# Shaping a nanobody interface with CutA

The target is the divalent-cation tolerance protein CutA from unclassified Methanomassiliicoccales: MYCSVLVTAPDLRTARDIGRTMVERGLAACVNIWEVSSIYRWKGEVHEGPEAAMLFKVPREGFDALRSAILEVHPYEVPCIVGYAITAGHPPYLDWISESAPPSGGEAQKPRRTGNDLIGR

The starting binder is a nanobody (VHH): QVQLVESGGGLVQAGGSLRLSCAVSGRLPRKSATGWFRQAPGKEREFVATIMRIGDTTLYADSVKGRFTISRDTAKNMVFLQMNSLKIEDTALYYCAVAEAIYGPGVYIAGQYDYWGQGTQVTVSS

Co-folded model of the target and the binder:
């Protein structure tokens, strides 16, 4: 089982930094990143503002590890992190996801709390 | 609890520069943000810039991108707004504000900021 994980971030730079870190740590096989306009309700009012979206590809078993790692470095207290089941896919591409982001941290590194990967960019 | 003191406002010619300072007293949570809002006479308060503590993520209103830079000195518990290439339309009362947490994409919303300074006047003349 595989899933796509949608995550939003304040801007493109933040999305790229988070996305790169997760892929380098083997927590996701890849991430697609693009700019979005977000429309949302806050205290009874509707607001609009720019954000960036990230779409990660992972084995289903890797979702919780990815989510936890994102939460450690994401600037929002309650970020959008939403998983979508991949019900069909090109089989060699799905195999590549498993090879590139194996569950239980195949080649993943965890310098996370003090991590140089996220400080001093 | 958290108190904010702005300084650095004043009168400046168009094209000039000013640096605003915000001294923050008290301890801030890890996912807090400190930002600047401004209000011109007869207008609603508008977002200018913010710096989020996680990753020192900085965000700017479109109207100030490339001209203003927000930064933080953690040791002194201060936040700065460097304002370059000032325009007459930048004239406003500038407020420092702190949000203890930003929920979702709400960093642009004044209502997410819990603490506010008294404001410092910036006046840009031609």
């Amino acid at each position: 089982m595989y899933c796509s994980v949608l995550v939003t971030a304040p801007d493109l730079r933040t999305a790229r930094d988070i996305g790169r870190t997760m892929v380098e740590r083997g927590l996701a096989a890849c991430v697609n990143i693009w700019e979005v306009s977000s429309i949302y309700r806050w205290k009874g009012e509707v607001h609009e503002g720019p954000e960036a979206a990230m779409l990660f590809k992972v084995p289903r078993e890797g979702f919780d590890a990815l989510r936890s790692a994102i939460l450690e470095v994401h600037p929002y207290e309650v970020p959008c992190i939403v998983g979508y089941a991949i019900t069909a896919g090109h089989p060699p591409y799905l195999d590549w996801i498993s090879e590139s982001a194996p569950p239980s941290g195949g080649e993943a590194q965890k310098p996370r709390r003090t991590g140089n990967d996220l400080i001093g960019r | 609890q958290v108190q904010l003191v702005e300084s650095g406002g004043g009168l400046v010619q168009a094209g000039g520069s000013l640096r605003l300072s915000c001294a923050v007293s008290g301890r801030l949570p890890r996912k807090s943000a400190t930002g600047w809002f401004r209000q011109a006479p007869g207008k609603e308060r508008e977002f200018v810039a913010t710096i989020m503590r996680i990753g020192d993520t900085t965000l700017y209103a479109d109207s100030v991108k490339g001209r203003f830079t927000i930064s933080r000195d953690t040791a002194k518990n201060m936040v700065f707004l460097q304002m370059n290439s000032l325009k007459i339309e930048d004239t406003a009362l500038y407020y420092c504000a702190v949000a203890e947490a930003i929920y979702g994409p709400g960093v642009y919303i004044a209502g997410q900021y819990d603490y506010w300074g008294q404001g410092t006047q910036v006046t840009v003349s031609s």

Residues are numbered sequentially along each chain, without an antibody numbering scheme. All structures and binding effects described here are computed predictions, and none has been measured.

## The site

The nanobody meets CutA with its three binding loops. In CDR1, R30 hydrogen-bonds to the backbone of target E72, and K31 to that of target L71, H74 and Y76, where a helix gives way to a loop. In CDR2, M52, I54, T57 and L59 cover a largely nonpolar patch around target P10, V73 and P75.

CDR3 spans the rest. Binder I102 pairs backbone to backbone with target E77, while A101 and Y103 rest against that same residue. Binder P105 lies on target Y40 and E51, and Y108 on target P50. Binder I109 and Q112 reach an aromatic surface formed by target strand residues Y40, W42 and H47.

Each candidate is made from, and compared with, the best design so far, called the parent. Changes are always in the binder.

## CDR2 and the middle of CDR3

The first candidate, T57D/L59Y/P105W, is a much poorer predicted binder. The model cannot place it reliably, so its contacts are unknown. In the parent, T57 and L59 lie against target P10, and L59 also meets target D11. An added negative charge near that aspartate could be unfavorable, as could two bulky rings, but their effects cannot be separated. The starting design remains the parent.

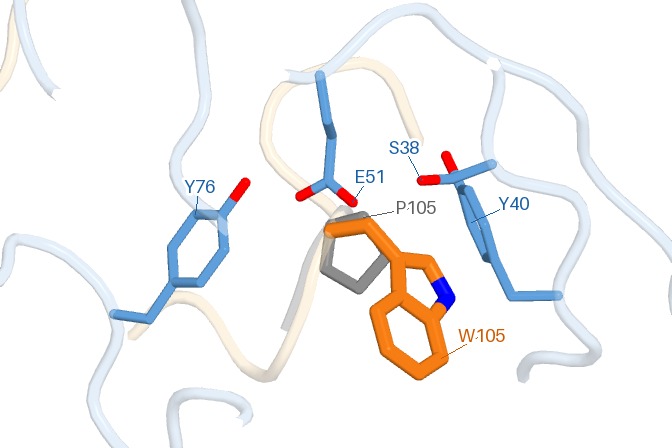
P105W is shown with target S38, Y40, E51 and Y76, with the old side chain gray, the new one orange and target residues blue, as in every close-up. Here and below, any dashes link polar atoms that lie close in one sampled model; the description keeps to bonds found in a majority of the models.

T58E/G106A/G111D is predicted to strengthen binding. Both glycines make only glancing contact in the parent. Now the methyl group of A106 rests on target W42, and D111 lies against target K43 with a backbone hydrogen bond to it. Position 58 stays peripheral, grazing target D11. Filling space beside a tryptophan and placing an acid near a lysine are both plausible gains, although neither is tested alone. This candidate becomes the parent.

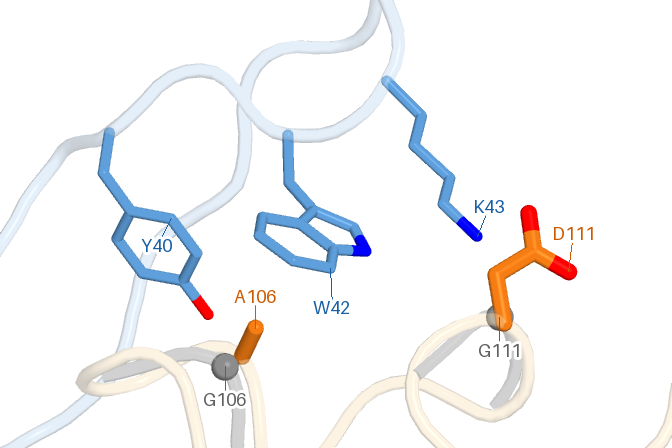
G111D and G106A are shown with target Y40, W42 and K43.

T57V leaves predicted binding about the same. Threonine touches target P10 and hydrogen-bonds to target T14. Valine, similar in shape but lacking the hydroxyl, makes nonpolar contact with target P10, T14 and P75. The added contact may offset the lost bond, and the parent keeps T57.

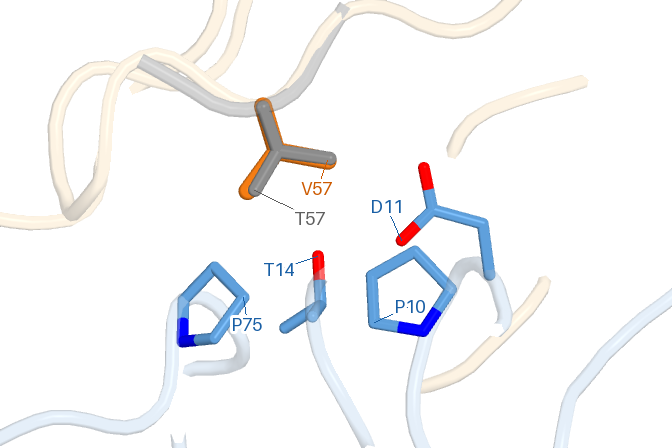
T57V is shown with target P10, D11, T14 and P75.

P105V also makes no appreciable difference in the model. Valine preserves proline's backbone hydrogen bond to target Y40 and its contacts with target Y40 and E51, and adds target G49. Binder A106 gains a backbone hydrogen bond to target Y40, but M52 loses target Y76 and I54 loses target P75. The proline ring seems dispensable here when another compact side chain replaces it. The change is not carried forward.

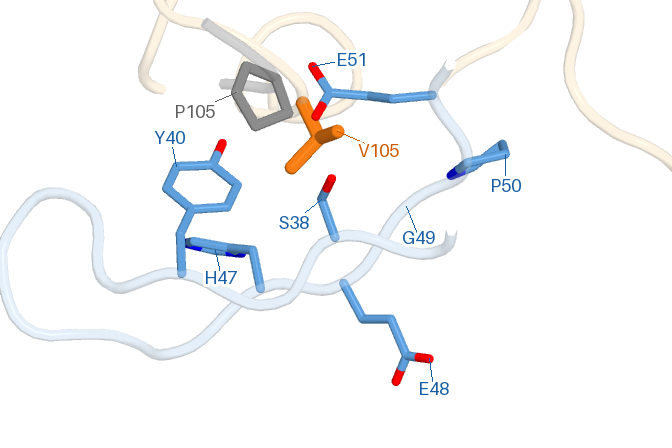
P105V is shown among target S38, Y40 and H47 through E51.

I54L/L59T is expected to hurt. Isoleucine at 54 bridges target V73 and P75, whereas leucine retains only V73. At 59, the shorter threonine gives up target D11 and scarcely reaches target P10. Both changes thin the coverage of the proline patch, which probably explains the loss, though either could dominate. The parent stands.

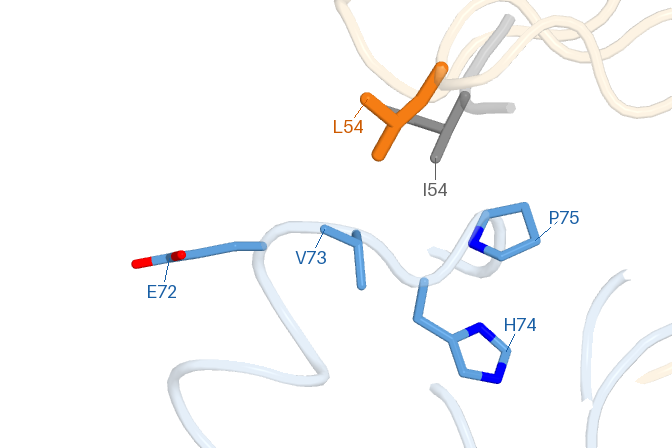
I54L is shown beside target E72, V73, H74 and P75.

I102L/P105F is predicted to weaken binding. Leucine at 102 keeps the contact with target Y76 and the backbone pairing with target E77. Phenylalanine at 105 still touches target Y40, but trades target E51 for W42, and its backbone hydrogen bond switches from target Y40 to Y76. In CDR2, M52 loses target Y76 and T57 loses target P10. The large ring may reseat the loop, although a cost from I102L cannot be excluded. Neither change is kept.

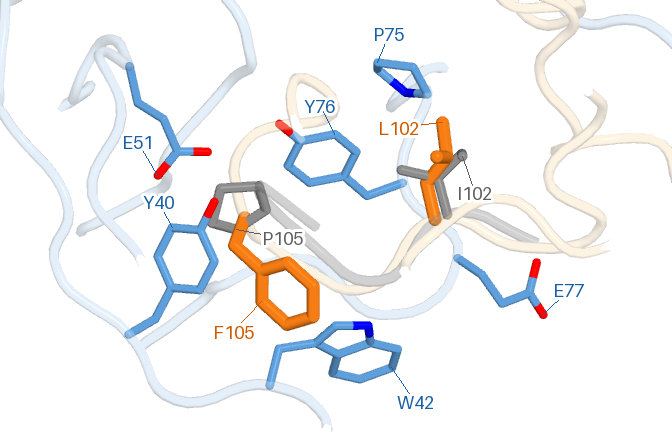
P105F and I102L are shown with target Y40, W42, E51, P75, Y76 and E77.

## CDR3 and the aromatic surface

I109L/A110E gives a better predicted binder. In this parent, I109 touches target W42 and H47, and leucine reaches target Y40 as well. Branching farther from the backbone may suit the spacing of these rings. Neither alanine nor glutamate at 110 makes a lasting target contact, though an indirect contribution remains possible. Binder M52 loses target Y76, yet the balance is favorable, and both changes pass into the new parent.

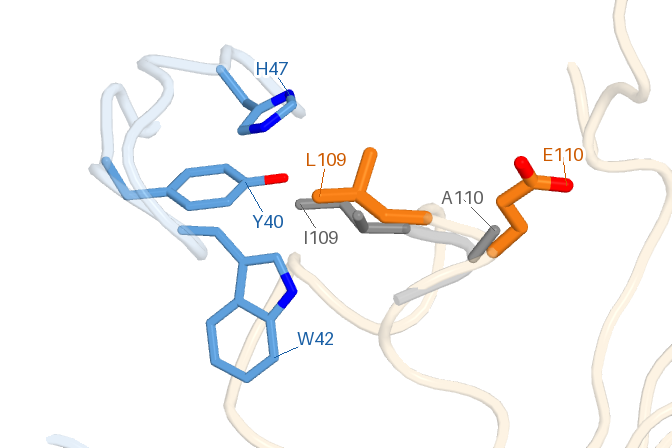
I109L and A110E are shown with target Y40, W42 and H47.

A106W/L109I is less likely to bind, by the model. Where alanine meets only target W42, tryptophan adds target Y40 and a hydrogen bond to the backbone of target R41. Binder K31 and M52 also gain contacts. However, position 109 loses target Y40, Y103 loses target W42, Y108 loses target P50, and D111 loses its hydrogen bond to target K43. The local gains appear to come at the expense of the rest of CDR3, and the parent is retained.

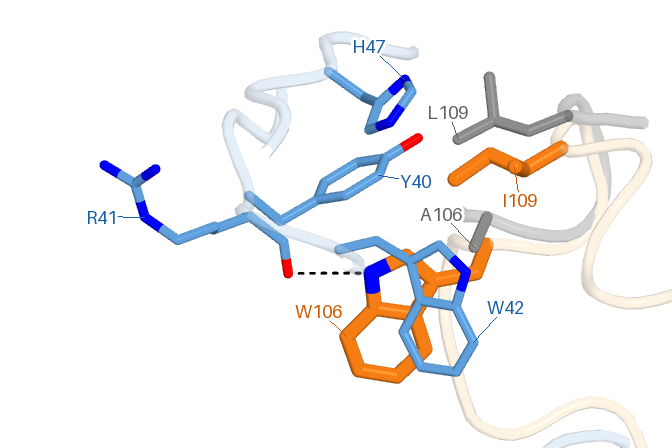
L109I and A106W are shown with target Y40, R41, W42 and H47.

Q112M is expected to help. Both side chains lie against target W42, so the contact partner alone does not explain the gain. A reasonable inference is that methionine's flexible, nonpolar thioether suits the indole ring better than an amide, which is costly to remove from water. This single change is carried forward.

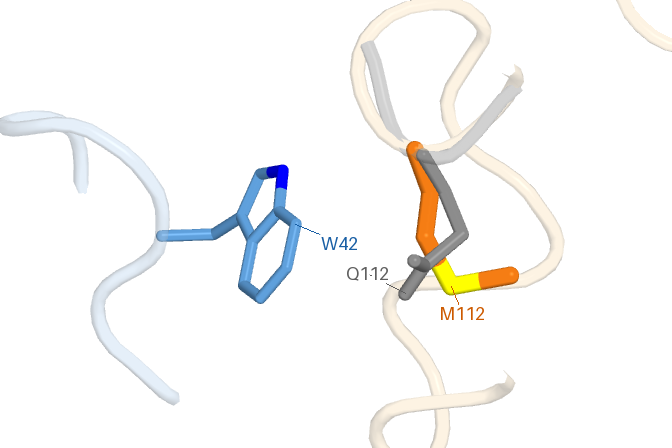
Q112M is shown beside target W42.

E58L/G104S/A106V is predicted to weaken binding sharply. Position 58 remains marginal. Serine at 104 settles against target Y76, which glycine only brushes, and valine at 106 adds target Y40 to alanine's contact with target W42. Binder P105 gains target S38, but I102 loses target P75, and D111 lets go of target K43 altogether. Extra bulk may distort CDR3, although the lost charge at 58 could also matter. The candidate is set aside.

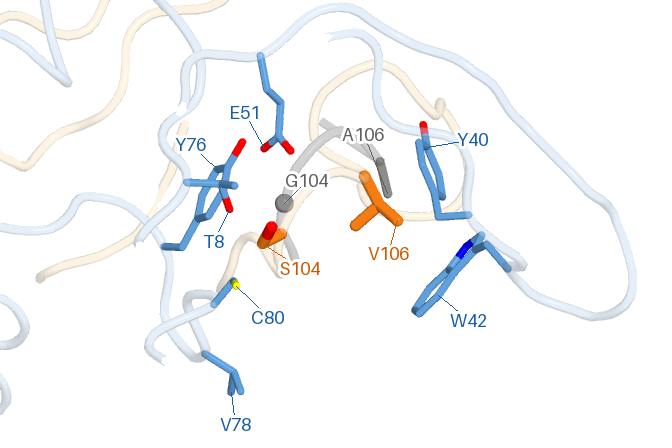
G104S and A106V are shown with target residues including Y40, W42, E51 and Y76.

P105V/L109F is a poorer predicted binder. Valine retains proline's contacts and extends to target H47, E48 and G49, while binder Y103 and A106 gain backbone hydrogen bonds to target Y40. Phenylalanine at 109, however, holds only target H47, abandoning target Y40 and W42. Binder Y103 also loses target V78, and D111 no longer rests against target K43. Because P105V is neutral in an earlier parent, suspicion falls on L109F, without proof. The parent is unchanged.

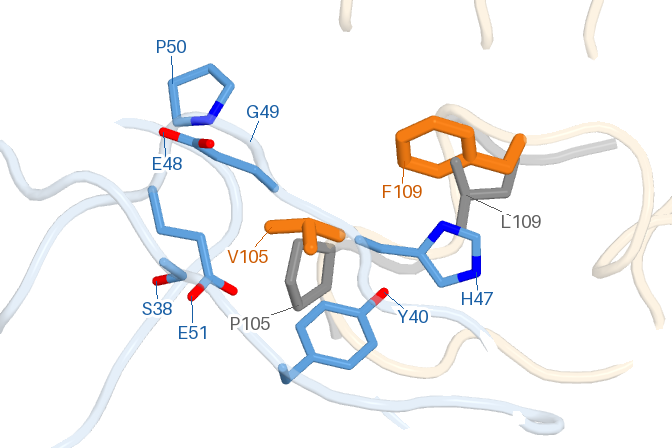
P105V and L109F are shown with target S38, Y40 and H47 through E51.

## CDR1 and the end of the target helix

K31L/D111W is far less likely to bind, by the model, and is not kept. No dependable complex emerges, so interpretation rests on the parent. There, K31 touches target P75 and hydrogen-bonds to the backbone of target L71, H74 and Y76. Lysine's ammonium group suits the exposed carbonyls at a helix end, and leucine offers no substitute. D111W also removes the acid beside target K43, so either change could be responsible.

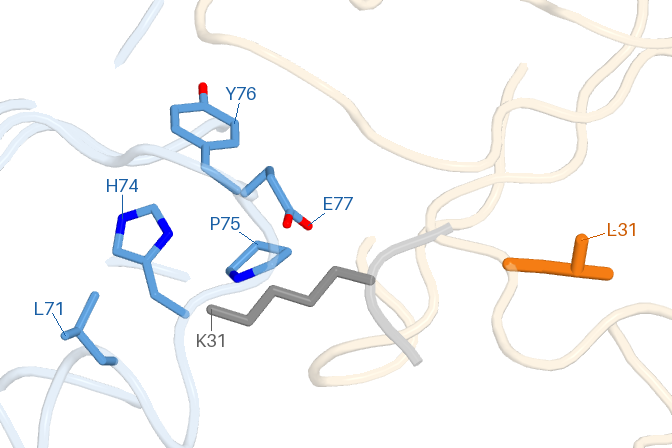
K31L, laid onto the parent's pose, is shown with target L71, H74, P75, Y76 and E77.

## The small residues of CDR3

A106G/L109I is expected to hurt greatly. Glycine loses alanine's contact with target W42 and only skims target Y40. Isoleucine here touches the same target rings as leucine, so reaching target Y40 is evidently not enough. Binder M52 regains target Y76, but I102 and D111 lose close contact with target P75 and K43, respectively. The missing methyl group and a looser backbone are plausible causes, although L109I may contribute. Both reversions are discarded.

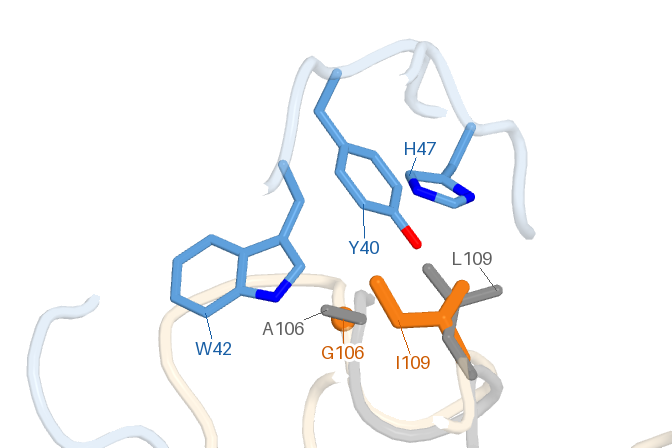
L109I and A106G are shown with target Y40, W42 and H47.

G104F yields a much poorer predicted binder. Glycine lightly touches target E51 and Y76, whereas phenylalanine lies on target W42, and binder I102 loses target P75. That contact also disappears in the candidate carrying G104S. The loop may need glycine's small size or unusual backbone freedom, and the parent keeps it.

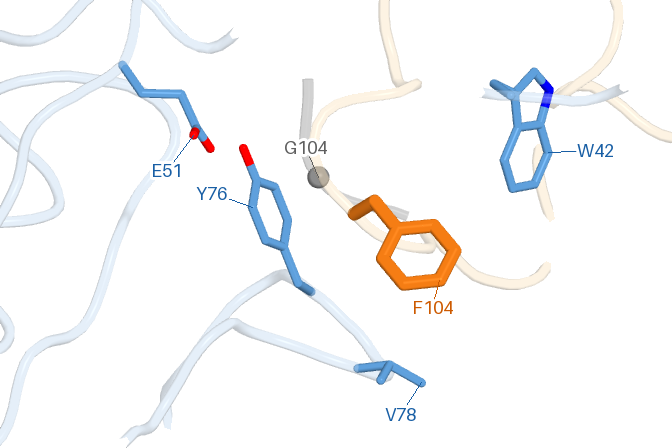
G104F is shown with target W42, E51, Y76 and V78.

## CDR2 beside target P10

L59N is predicted to weaken binding severely. Leucine covers target P10 and D11, while the polar asparagine makes no persistent contact. The effects extend to CDR3: I102 loses target P75, Y103 loses target W42, and P105 loses its hydrogen bond to target Y40. A new backbone bond from A106 to target Y40 and contact between D111 and target W42 do not compensate. Leucine probably helps seat the whole binder, consistent with the poorer candidates carrying threonine or tyrosine here. L59 stays.

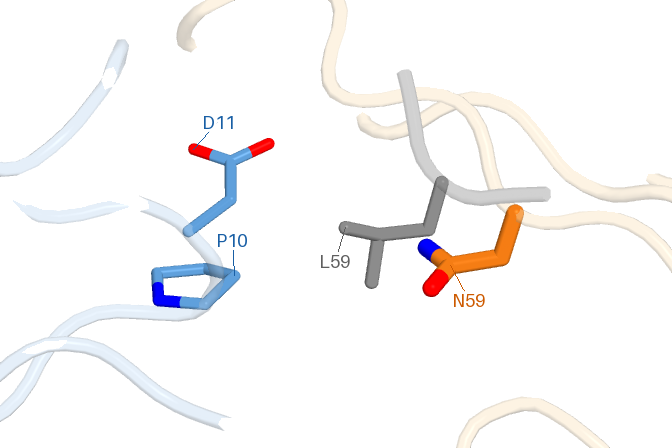
L59N is shown beside target P10 and D11.

## The whole interface

The best design carries T58E/G106A/I109L/A110E/G111D/Q112M. It is a far better predicted binder than the starting nanobody, and its interface is modelled with confidence.

Its sequence is: QVQLVESGGGLVQAGGSLRLSCAVSGRLPRKSATGWFRQAPGKEREFVATIMRIGDTELYADSVKGRFTISRDTAKNMVFLQMNSLKIEDTALYYCAVAEAIYGPAVYLEDMYDYWGQGTQVTVSS

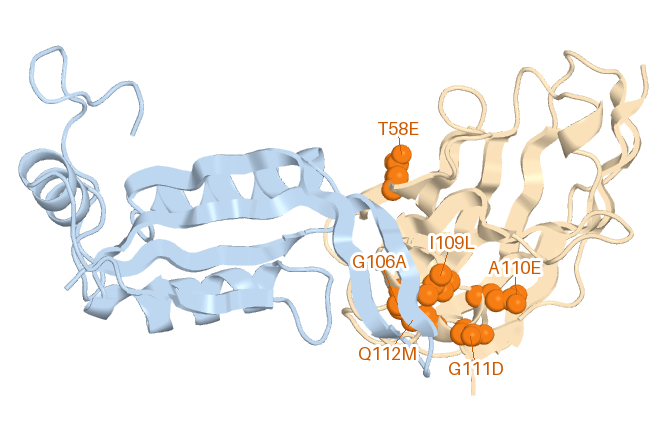
The final complex is shown with the target pale blue, the binder pale orange and the side chains that differ from the start as orange spheres.

The predictions favor a binder that covers target Y40, W42 and H47 with nonaromatic, nonpolar side chains: alanine at 106, leucine at 109 and methionine at 112. Of these, only methionine's benefit is isolated. On the patch around target P10 and P75, they favor leucine at 59 and, less certainly, isoleucine at 54, with either threonine or valine at 57.

The favored polar contacts are lysine at 31 against the target helix end, backbone pairing between I102 and target E77, and aspartate at 111 beside target K43, though none is tested separately. Position 104 is best left as glycine, and 105 as a compact residue such as proline or valine.

The predictions argue against short polar residues at 59 and large rings at 104, 105, 106 or 109, although most of those rings appear alongside other changes. On this surface, a new contact is expected to help only if the surrounding loop keeps its fit.